# Tuning a nanobody against the peptidase ClpP

The nanobody covers a patch of ClpP, an S14 peptidase from Hyphomicrobiales, built largely from a helix, a loop and a strand near the target's C-terminus. Nonpolar and charged side chains share this surface, and part of the target's N-terminal region lies alongside it.

Target sequence: MEGWDLEHPARHSMTFHDDSVSHEQDRSAPSRDKLLFQPNISINGLIDDETVSFFLGRLETVRKDGQDMIMELNTSGGDADAARRVALEVRLFRRHSGRNAFCVGKTKVYSAGVTIFAAFPKQNRFLTEDAVLLVHERRMETNIALNGPMQSCIQVVREQLALLETSQRLEMEGFRELVEGSSLSADELYRQATQNCYIHAAEALTLGMIGGVLR

Starting nanobody: QVQLQESGGGLVQAGGSLRLSCTASGRTISRFVMGWFRQAPGKEREFVATVYGKGGHTDYADSVKGRFTISRDNAKNTVYLQMNSLKPEDTAVYYCAAIDIYDALPGGEYEYWGQGTQVTVSS

Predicted complex (target, then binder):
């Protein structure tokens, strides 16, 4: 618990008001060195089903070791549903493990990667100085074959519309999670995301989206 | 190095208002997270408010939410604390503090501190 020197009278904690933290076990925030150099889960590269399987394997070890989760994340994005699966597991760990979860975005946290990043409490999110968040509107690329009776064609289009509407709703949930308690509203983030929203590390901190910038 | 000088303290009646200023010299405050703290006699220094950057996020202690407003004017190299609906419990020495945004972490310490300005709220 006490890993710092209390001899200096000018030592006063920077306060980050998040009442949800006051209900957990008394655990100090990890040092800059621990966040930078001692992650126990590393996600580097595209997010897909293999990423989910890898993460679940690492998560099992983290649960057994009794440690907080410290994820490092560097990604250009990937499969949105795979990212949501990882995000779910982060939220379950936070809720049920009695431990803290921290995420350090390194270099890039793009697209589906932001979904994972947003699953961590904002005071436990960190970006390296060079890091950039990219939030953009989810893209769909598919062909709809309309072949057969008019009623069947109508049903195919309805099924695709339902998929799009569900995907958009889930995307908005992710945006709300990222900006909760920050200076940026989810509606404003969505508006910017339609033309790609790049948020650099210092700006993310200024907006209240993260707990700190690491260098 | 950054030097911080608070001003605007004084005696005010309960329910009144006061505006504190903190002027920085040495460097511009544009890259700094700026904060206000206060210390009443016999008590530990406590957090009051933080502002992260121009147009940026602000945080407040629960005891002052809705009554105090932190703001900054980077052109004047100054941060302000507007204190409204003052209570005797707000009586304290108010300190301005600053830390480079790249050094600011939760639970971390502010690097630069002013000398403080006395605010006294009479009943």
């Amino acid at each position: 618990m006490e890993g710092w020197d209390l001899e200096h009278p000018a030592r006063h904690s920077m306060t980050f008001h998040d009442d949800s933290v006051s209900h957990e076990q008394d655990r100090s925030a990890p040092s800059r060195d621990k966040l930078l150099f001692q992650p126990n889960i590393s996600i580097n590269g595209l997010i897909d089903d293999e990423t989910v399987s890898f993460f679940l394997g690492r998560l099992e070890t983290v649960r057994k070791d009794g440690q907080d989760m410290i994820m490092e994340l560097n990604t250009s994005g990937g499969d949105a549903d795979a990212a949501r699966r990882v995000a779910l597991e982060v939220r379950l760990f936070r809720r049920h493990s009695g431990r803290n979860a921290f995420c350090v975005g390194k270099t890039k946290v793009y697209s589906a990667g932001v979904t994972i990043f947003a699953a961590f409490p904002k005071q436990n999110r960190f970006l390296t100085e060079d890091a950039v968040l990219l939030v953009h509107e989810r893209r769909m690329e598919t062909n709809i074959a309309l072949n057969g009776p008019m009623q069947s064609c109508i049903q195919v289009v309805r099924e695709q519309l339902a998929l799009l509407e569900t995907s958009q709703r889930l995307e908005m949930e992710g945006f709300r999670e990222l900006v909760e308690g920050s200076s940026l509203s989810a509606d404003e983030l969505y508006r910017q995301a339609t033309q790609n929203c790049y948020i650099h590390a210092a700006e993310a901190l200024t907006l209240g989206m993260i707990g700190g910038v690491l260098r | 190095q950054v030097q911080l000088q608070e001003s605007g303290g004084g005696l005010v009646q309960a329910g009144g208002s006061l505006r504190l200023s903190c002027t920085a010299s040495g460097r511009t405050i544009s890259r700094f997270v700026m904060g206000w703290f206060r210390q009443a006699p016999g008590k530990e220094r406590e957090f009051v408010a933080t502002v992260y950057g121009k147009g940026g996020h602000t945080d407040y202690a629960d005891s002052v939410k809705g009554r105090f407003t932190i703001s900054r004017d980077n052109a004047k190299n100054t941060v302000y604390l507007q204190m409204n609906s003052l209570k005797p419990e707000d009586t304290a020495v108010y300190y301005c503090a600053a830390i480079d945004i790249y050094d600011a972490l939760p639970g971390g310490e502010y690097e630069y501190w002013g000398q403080g300005t006395q605010v006294t709220v009479s009943s």

Residues are numbered sequentially along each chain, not by an antibody scheme. Every structure and effect described here is computed rather than measured. Each mutant is built on, and compared with, the best design so far, called the baseline.

## 1. D103Q

Here's what D103Q does to this binder: it leaves predicted affinity about the same. In the binder's CDR3, D103 forms a salt bridge with target R215. Neutral glutamine gives that up and only grazes target R32.

As the pose shifts, binder Y102 gains a backbone hydrogen bond to target R32 but leaves target A202, and binder A104 leaves target M14. The salt bridge seems either dispensable or offset by the rearrangement. The starting design remains the baseline.

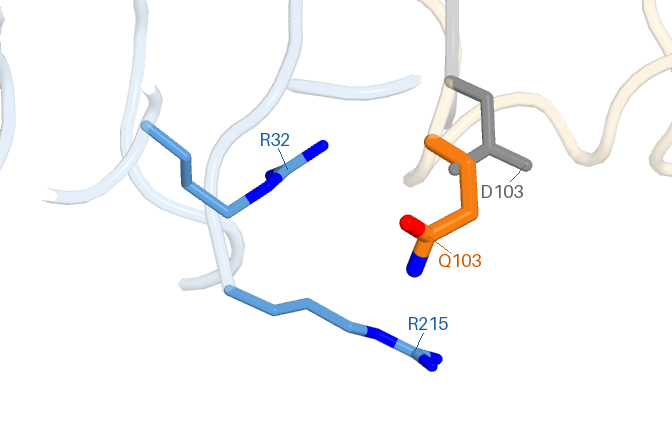
D103Q is shown with the old side chain in gray, the new one in orange, and target R32 and R215 in blue. The close-ups each come from a single predicted structure, whose polar contacts are dashed; the text follows the consensus of the predictions, so the two can differ.

## 2. Y102R

The Y102R mutant is classed as roughly neutral for predicted affinity. The CDR3 tyrosine lies against target E129, A202, V213 and R215. Arginine loses the A202 contact and forms a salt bridge with E129, but also brings its positive charge close to R215. With both acid and base nearby, attraction and repulsion may cancel. Y102 stays.

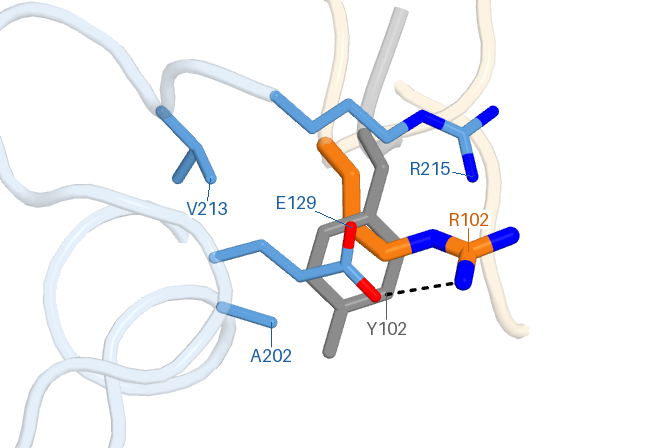
Y102R is shown with target E129, A202, V213 and R215.

## 3. Y52V/L105Q/G107Y/Y110L

Under Y52V/L105Q/G107Y/Y110L, predicted binding is far worse. In the baseline, Y52 of CDR2 rests on target L205 and T206. In CDR3, L105 lies against target R32 and F126, while G107 and Y110 meet target M14 through a backbone hydrogen bond and packing, respectively.

The mutant cannot be placed reliably on the target, so its contacts are unknown. Lost nonpolar packing is a plausible cause, but no single mutation can be blamed, and none is kept.

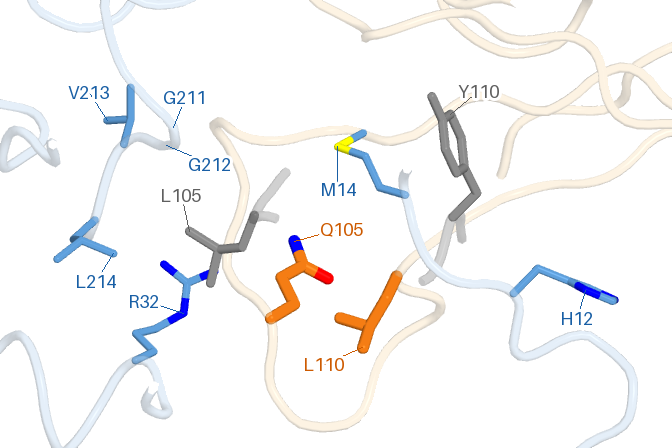
L105Q and Y110L are laid onto the baseline pose, with target residues including M14, R32 and L214.

## 4. A104Y

In the A104Y variant, the binder's hold on the target is predicted to be stronger. The small CDR3 alanine touches target M14, whereas tyrosine reaches the helix residue L205. An aromatic ring offers that target leucine a broad nonpolar face, which may explain the gain.

The pose also adjusts: binder D59 gains a salt bridge with target K122, and binder Y110 comes off target M14. This mutant becomes the baseline.

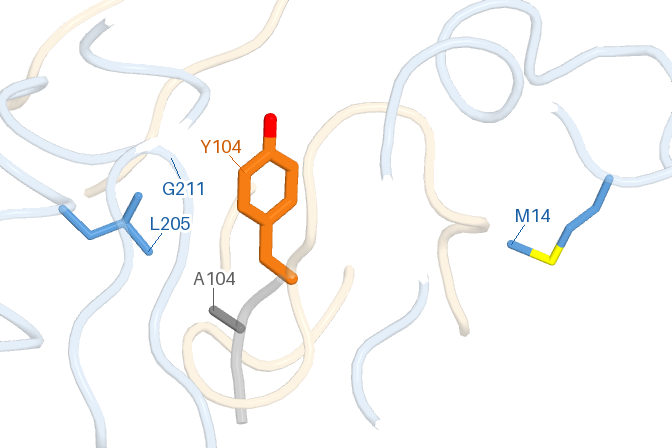
A104Y is shown with target M14, L205 and G211.

## 5. R31D/K54S/I99V/Y104A

According to the prediction, R31D/K54S/I99V/Y104A makes the binder far worse at holding the target. Returning position 104 to alanine replaces packing on target L205 with glancing contacts at target M14, G211 and G212. Binder D31 and S54 have no stable partners, and V99 only brushes target M14.

The salt bridge from binder D59 to target K122 also goes, as does the contact of binder Y102 with target A202. Removing the ring probably contributes, given mutant 4, though the other mutations may add to the damage. The baseline is unchanged.

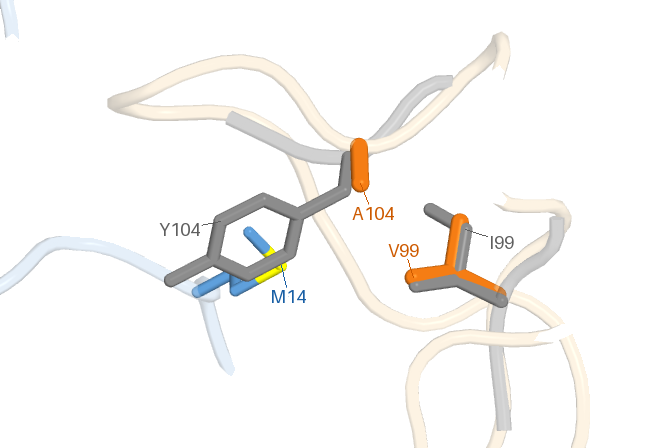
Y104A and I99V are shown near target M14, with the baseline binder laid onto the new pose.

## 6. R31K/Y104F/G107H/G108D

Here's what R31K/Y104F/G107H/G108D does: it keeps computed affinity about level. Phenylalanine at 104 preserves the packing on target L205, adds target G211, and forms a backbone hydrogen bond with target V213. Binder H107 meets target H8, binder D108 skims target R32, and binder K31 has no lasting contact.

The added contacts bring no net benefit. The result fits the idea that the ring at 104 matters more than its hydroxyl, although the accompanying mutations could mask a difference. The set is not carried forward.

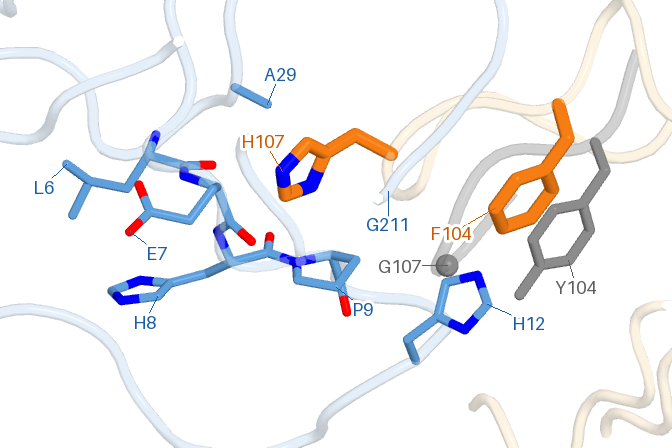
Y104F and G107H are shown with target residues including H8, H12 and G211.

## 7. Y52F

The Y52F mutant is predicted to be affinity-enhancing. This CDR2 mutation removes only a hydroxyl, and the ring still sits on target L205 and T206. The pose shifts, and binder D59 loses its salt bridge to target K122, so that pairing appears unnecessary.

A less polar ring may suit this spot, since a hydroxyl is costly to bury without a partner, but the contacts do not establish the reason. Y52F joins A104Y in the baseline.

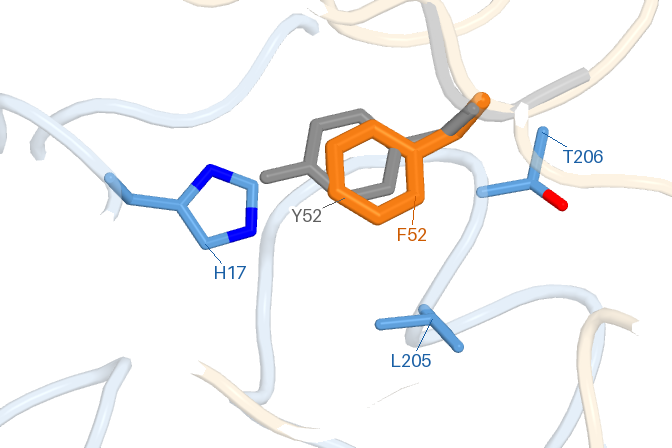
Y52F is shown with target H17, L205 and T206, with the previous binder laid onto the new pose.

## 8. F52W

Under F52W, modelled binding is far worse. Tryptophan touches the same target residues as phenylalanine, L205 and T206, in a shifted pose, so the contacts alone do not explain the drop. One reading is that space against the helix is limited: phenylalanine fits best, tyrosine is tolerated, and the larger indole displaces the binder. F52 stays.

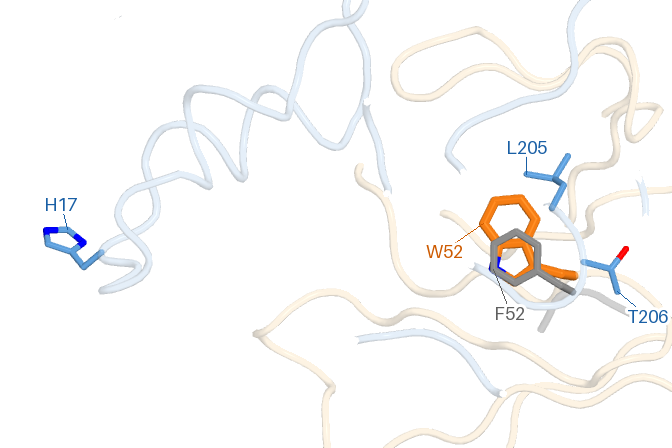
F52W is shown with target H17, L205 and T206.

## 9. I101L/L105Q/G108L/E109F

In the I101L/L105Q/G108L/E109F variant, the predicted hold is much weaker. In the baseline CDR3, I101 leans on target L205, and L105 on target R32 and F126. Binder G108 makes a backbone hydrogen bond to target H12, and binder E109 just reaches target R11.

No dependable pose emerges for the mutant. It shares L105Q with mutant 3, which casts suspicion on a polar amide beside target F126, but that mutation is never tested alone. Replacing a flexible glycine could also distort the loop. The baseline stands.

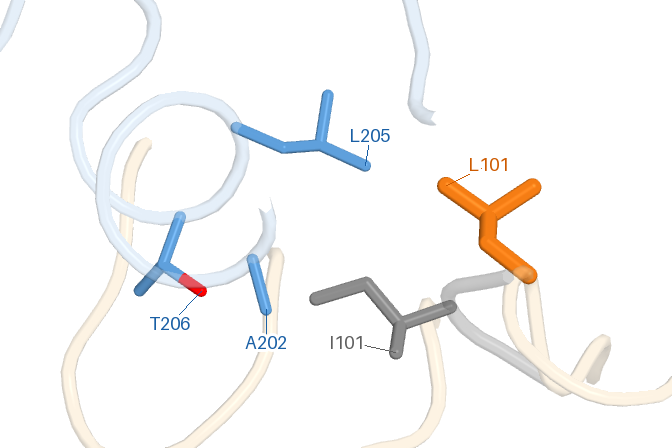
I101L is laid onto the baseline pose beside target A202, L205 and T206.

## 10. D103Q

According to the prediction, D103Q makes the current baseline no better or worse at holding the target. Here binder D103 makes a backbone hydrogen bond to target R32, and glutamine preserves it. Such a bond need not depend on the side chain, and together with mutant 1 this suggests that the charge at 103 contributes little. D103 is retained.

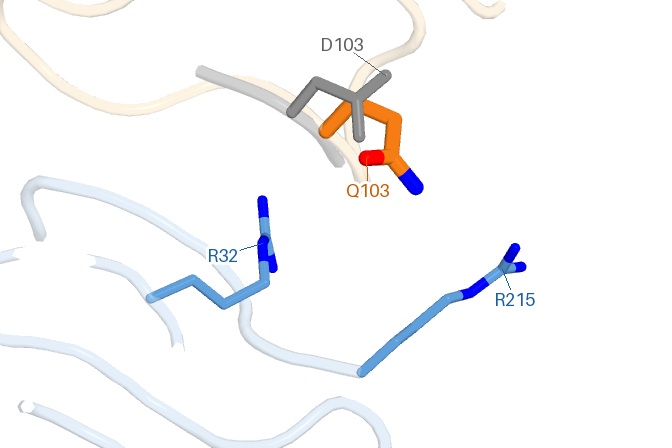
D103Q is shown with target R32 and R215.

## 11. D59S/I101Y/Y102R/G107E

Here's what D59S/I101Y/Y102R/G107E does to this binder: it lowers predicted affinity. Tyrosine at 101 extends the packing from target L205 to A202 and V213. Binder R102 again pairs with target E129 near the like-charged R215, and gains a backbone hydrogen bond to target R32, but lacks the old tyrosine's contacts with target A202 and V213.

Binder E107 loses glycine's light touch on target R11, H12 and S13, while position 59 has no steady contact either way. Y102R alone is neutral on the starting design, so the cost may lie in the other mutations or their combination. None is kept.

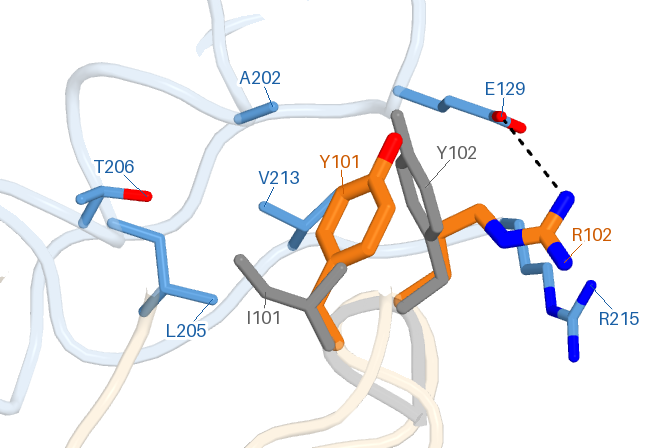
Y102R and I101Y are shown with target E129, A202, L205, T206, V213 and R215.

## 12. Y104L

The Y104L mutant is classed as strongly affinity-reducing in the prediction. Binder Y104 rests on target L205, and with leucine in its place no trustworthy pose is found. Hydrophobicity alone appears insufficient. Since alanine supports a pose in the starting design, leucine's branched shape may fit poorly where a flat ring or a small residue can sit. Y104 stays.

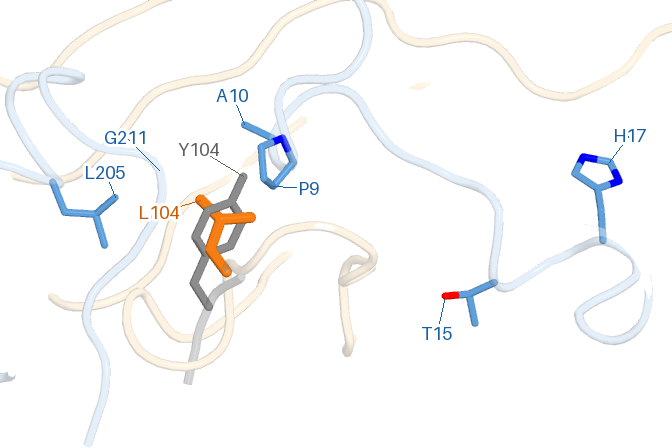
Y104L is shown with target residues including H17, L205 and G211.

## 13. K54R

Under K54R, predicted binding is essentially unaffected. Neither lysine nor arginine at this CDR2 position holds a steady contact, and the swap preserves the positive charge. Binder D62 picks up target S20 as the pose moves, with no evident benefit. The baseline is unchanged.

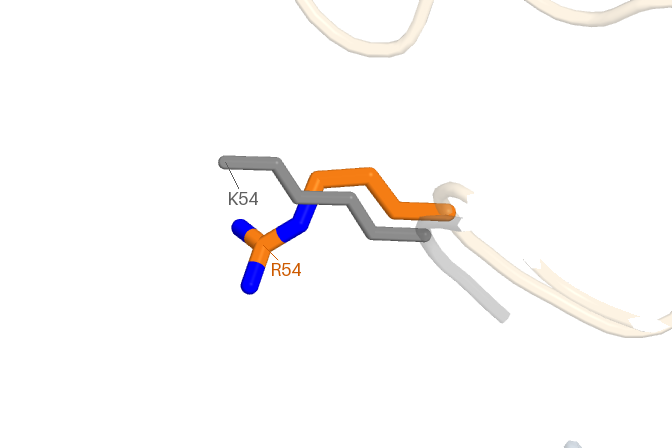
K54R is shown with no target residue close enough to be drawn.

## 14. R31E/F32L/K54D/L105F

In the R31E/F32L/K54D/L105F variant, the binder's hold is predicted to be stronger. Phenylalanine at 105 keeps leucine's contacts with target R32 and F126 and also reaches target L35 and L214, plausibly filling this largely nonpolar patch more completely.

In CDR1, R31E removes a positive charge near target R215, though neither E31 nor L32 has a stable partner. In CDR2, D54 grazes target T206, and G55 gains backbone hydrogen bonds to target S183 and T206. Binder I101 moves from target L205 to T206. Fuller packing, reduced repulsion and the new bonds could all contribute, and their shares cannot be separated. All four mutations enter the baseline.

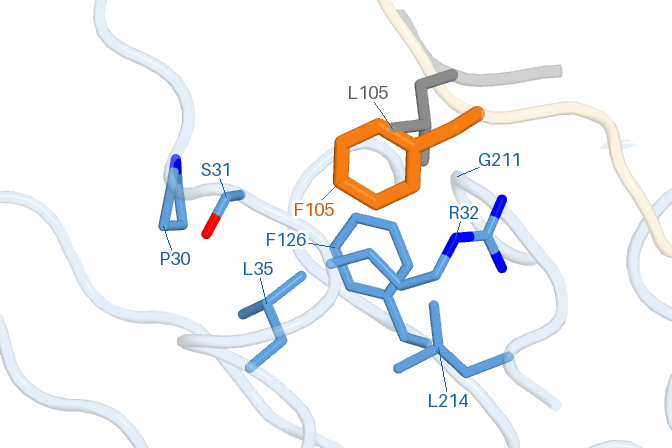
L105F is shown with target residues including R32, L35, F126 and L214.

## 15. Y104D

According to the prediction, Y104D makes the binder far worse at holding the target. In this baseline, Y104 both covers target L205 and hydrogen-bonds to target E24. The mutant's placement is too uncertain to read, but aspartate would offer the leucine little nonpolar surface and could repel the glutamate. Y104 is kept.

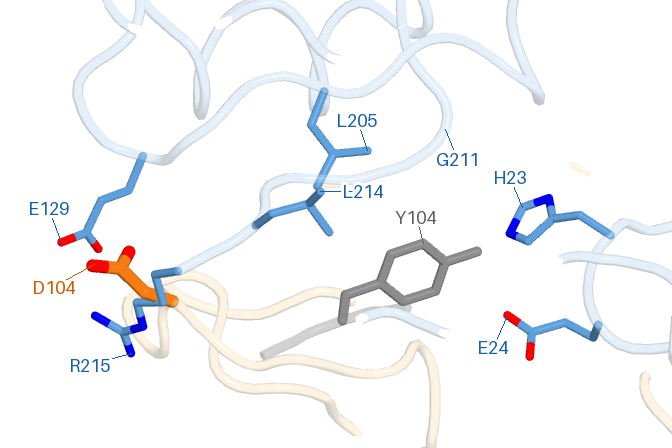
Y104D is laid onto the baseline pose, with target residues including E24, L205 and G211.

## What this target wants from a binder

The best design is mutant 14, which carries R31E/F32L/Y52F/K54D/A104Y/L105F relative to the start. It is predicted to bind far better than the starting nanobody, and its interface is modelled with confidence.

Final nanobody: QVQLQESGGGLVQAGGSLRLSCTASGRTISELVMGWFRQAPGKEREFVATVFGDGGHTDYADSVKGRFTISRDNAKNTVYLQMNSLKPEDTAVYYCAAIDIYDYFPGGEYEYWGQGTQVTVSS

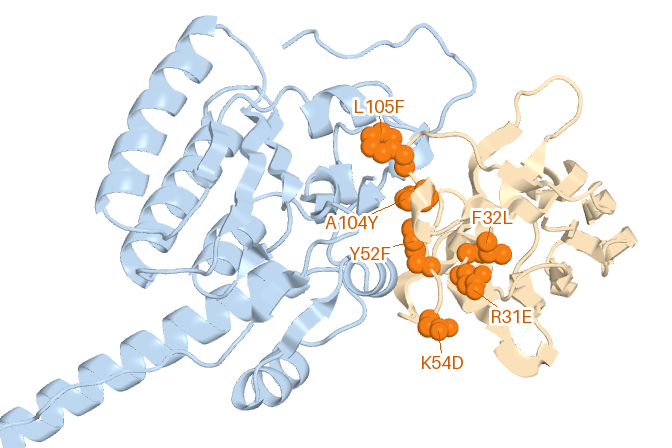
The final complex is shown with the target in pale blue, the binder in pale orange, and side chains that differ from the start as orange spheres.

CDR2 and CDR3 carry most of the modelled interface. In CDR2, F52 covers target L205 and T206, while G55, G56 and H57 make backbone hydrogen bonds to target T206. In CDR3, I101, Y102 and Y104 lie along the same helix, and F105 and P106 cover target F126. Binder D100 and D103 form salt bridges with target R215, and binder Y104 and Y110 hydrogen-bond to target E24.

The predictions favor aromatic rings matched to each site on the binder: phenylalanine at 52 and tyrosine at 104, each supported by a single mutation. Phenylalanine at 105 and acidic residues at 31 and 54 are favored only as part of a group. Position 102 tolerates arginine and 103 tolerates glutamine, so adding or removing a salt bridge there need not change predicted affinity.

The predictions argue against tryptophan at 52, against leucine or aspartate at 104 and, less certainly, against glutamine at 105.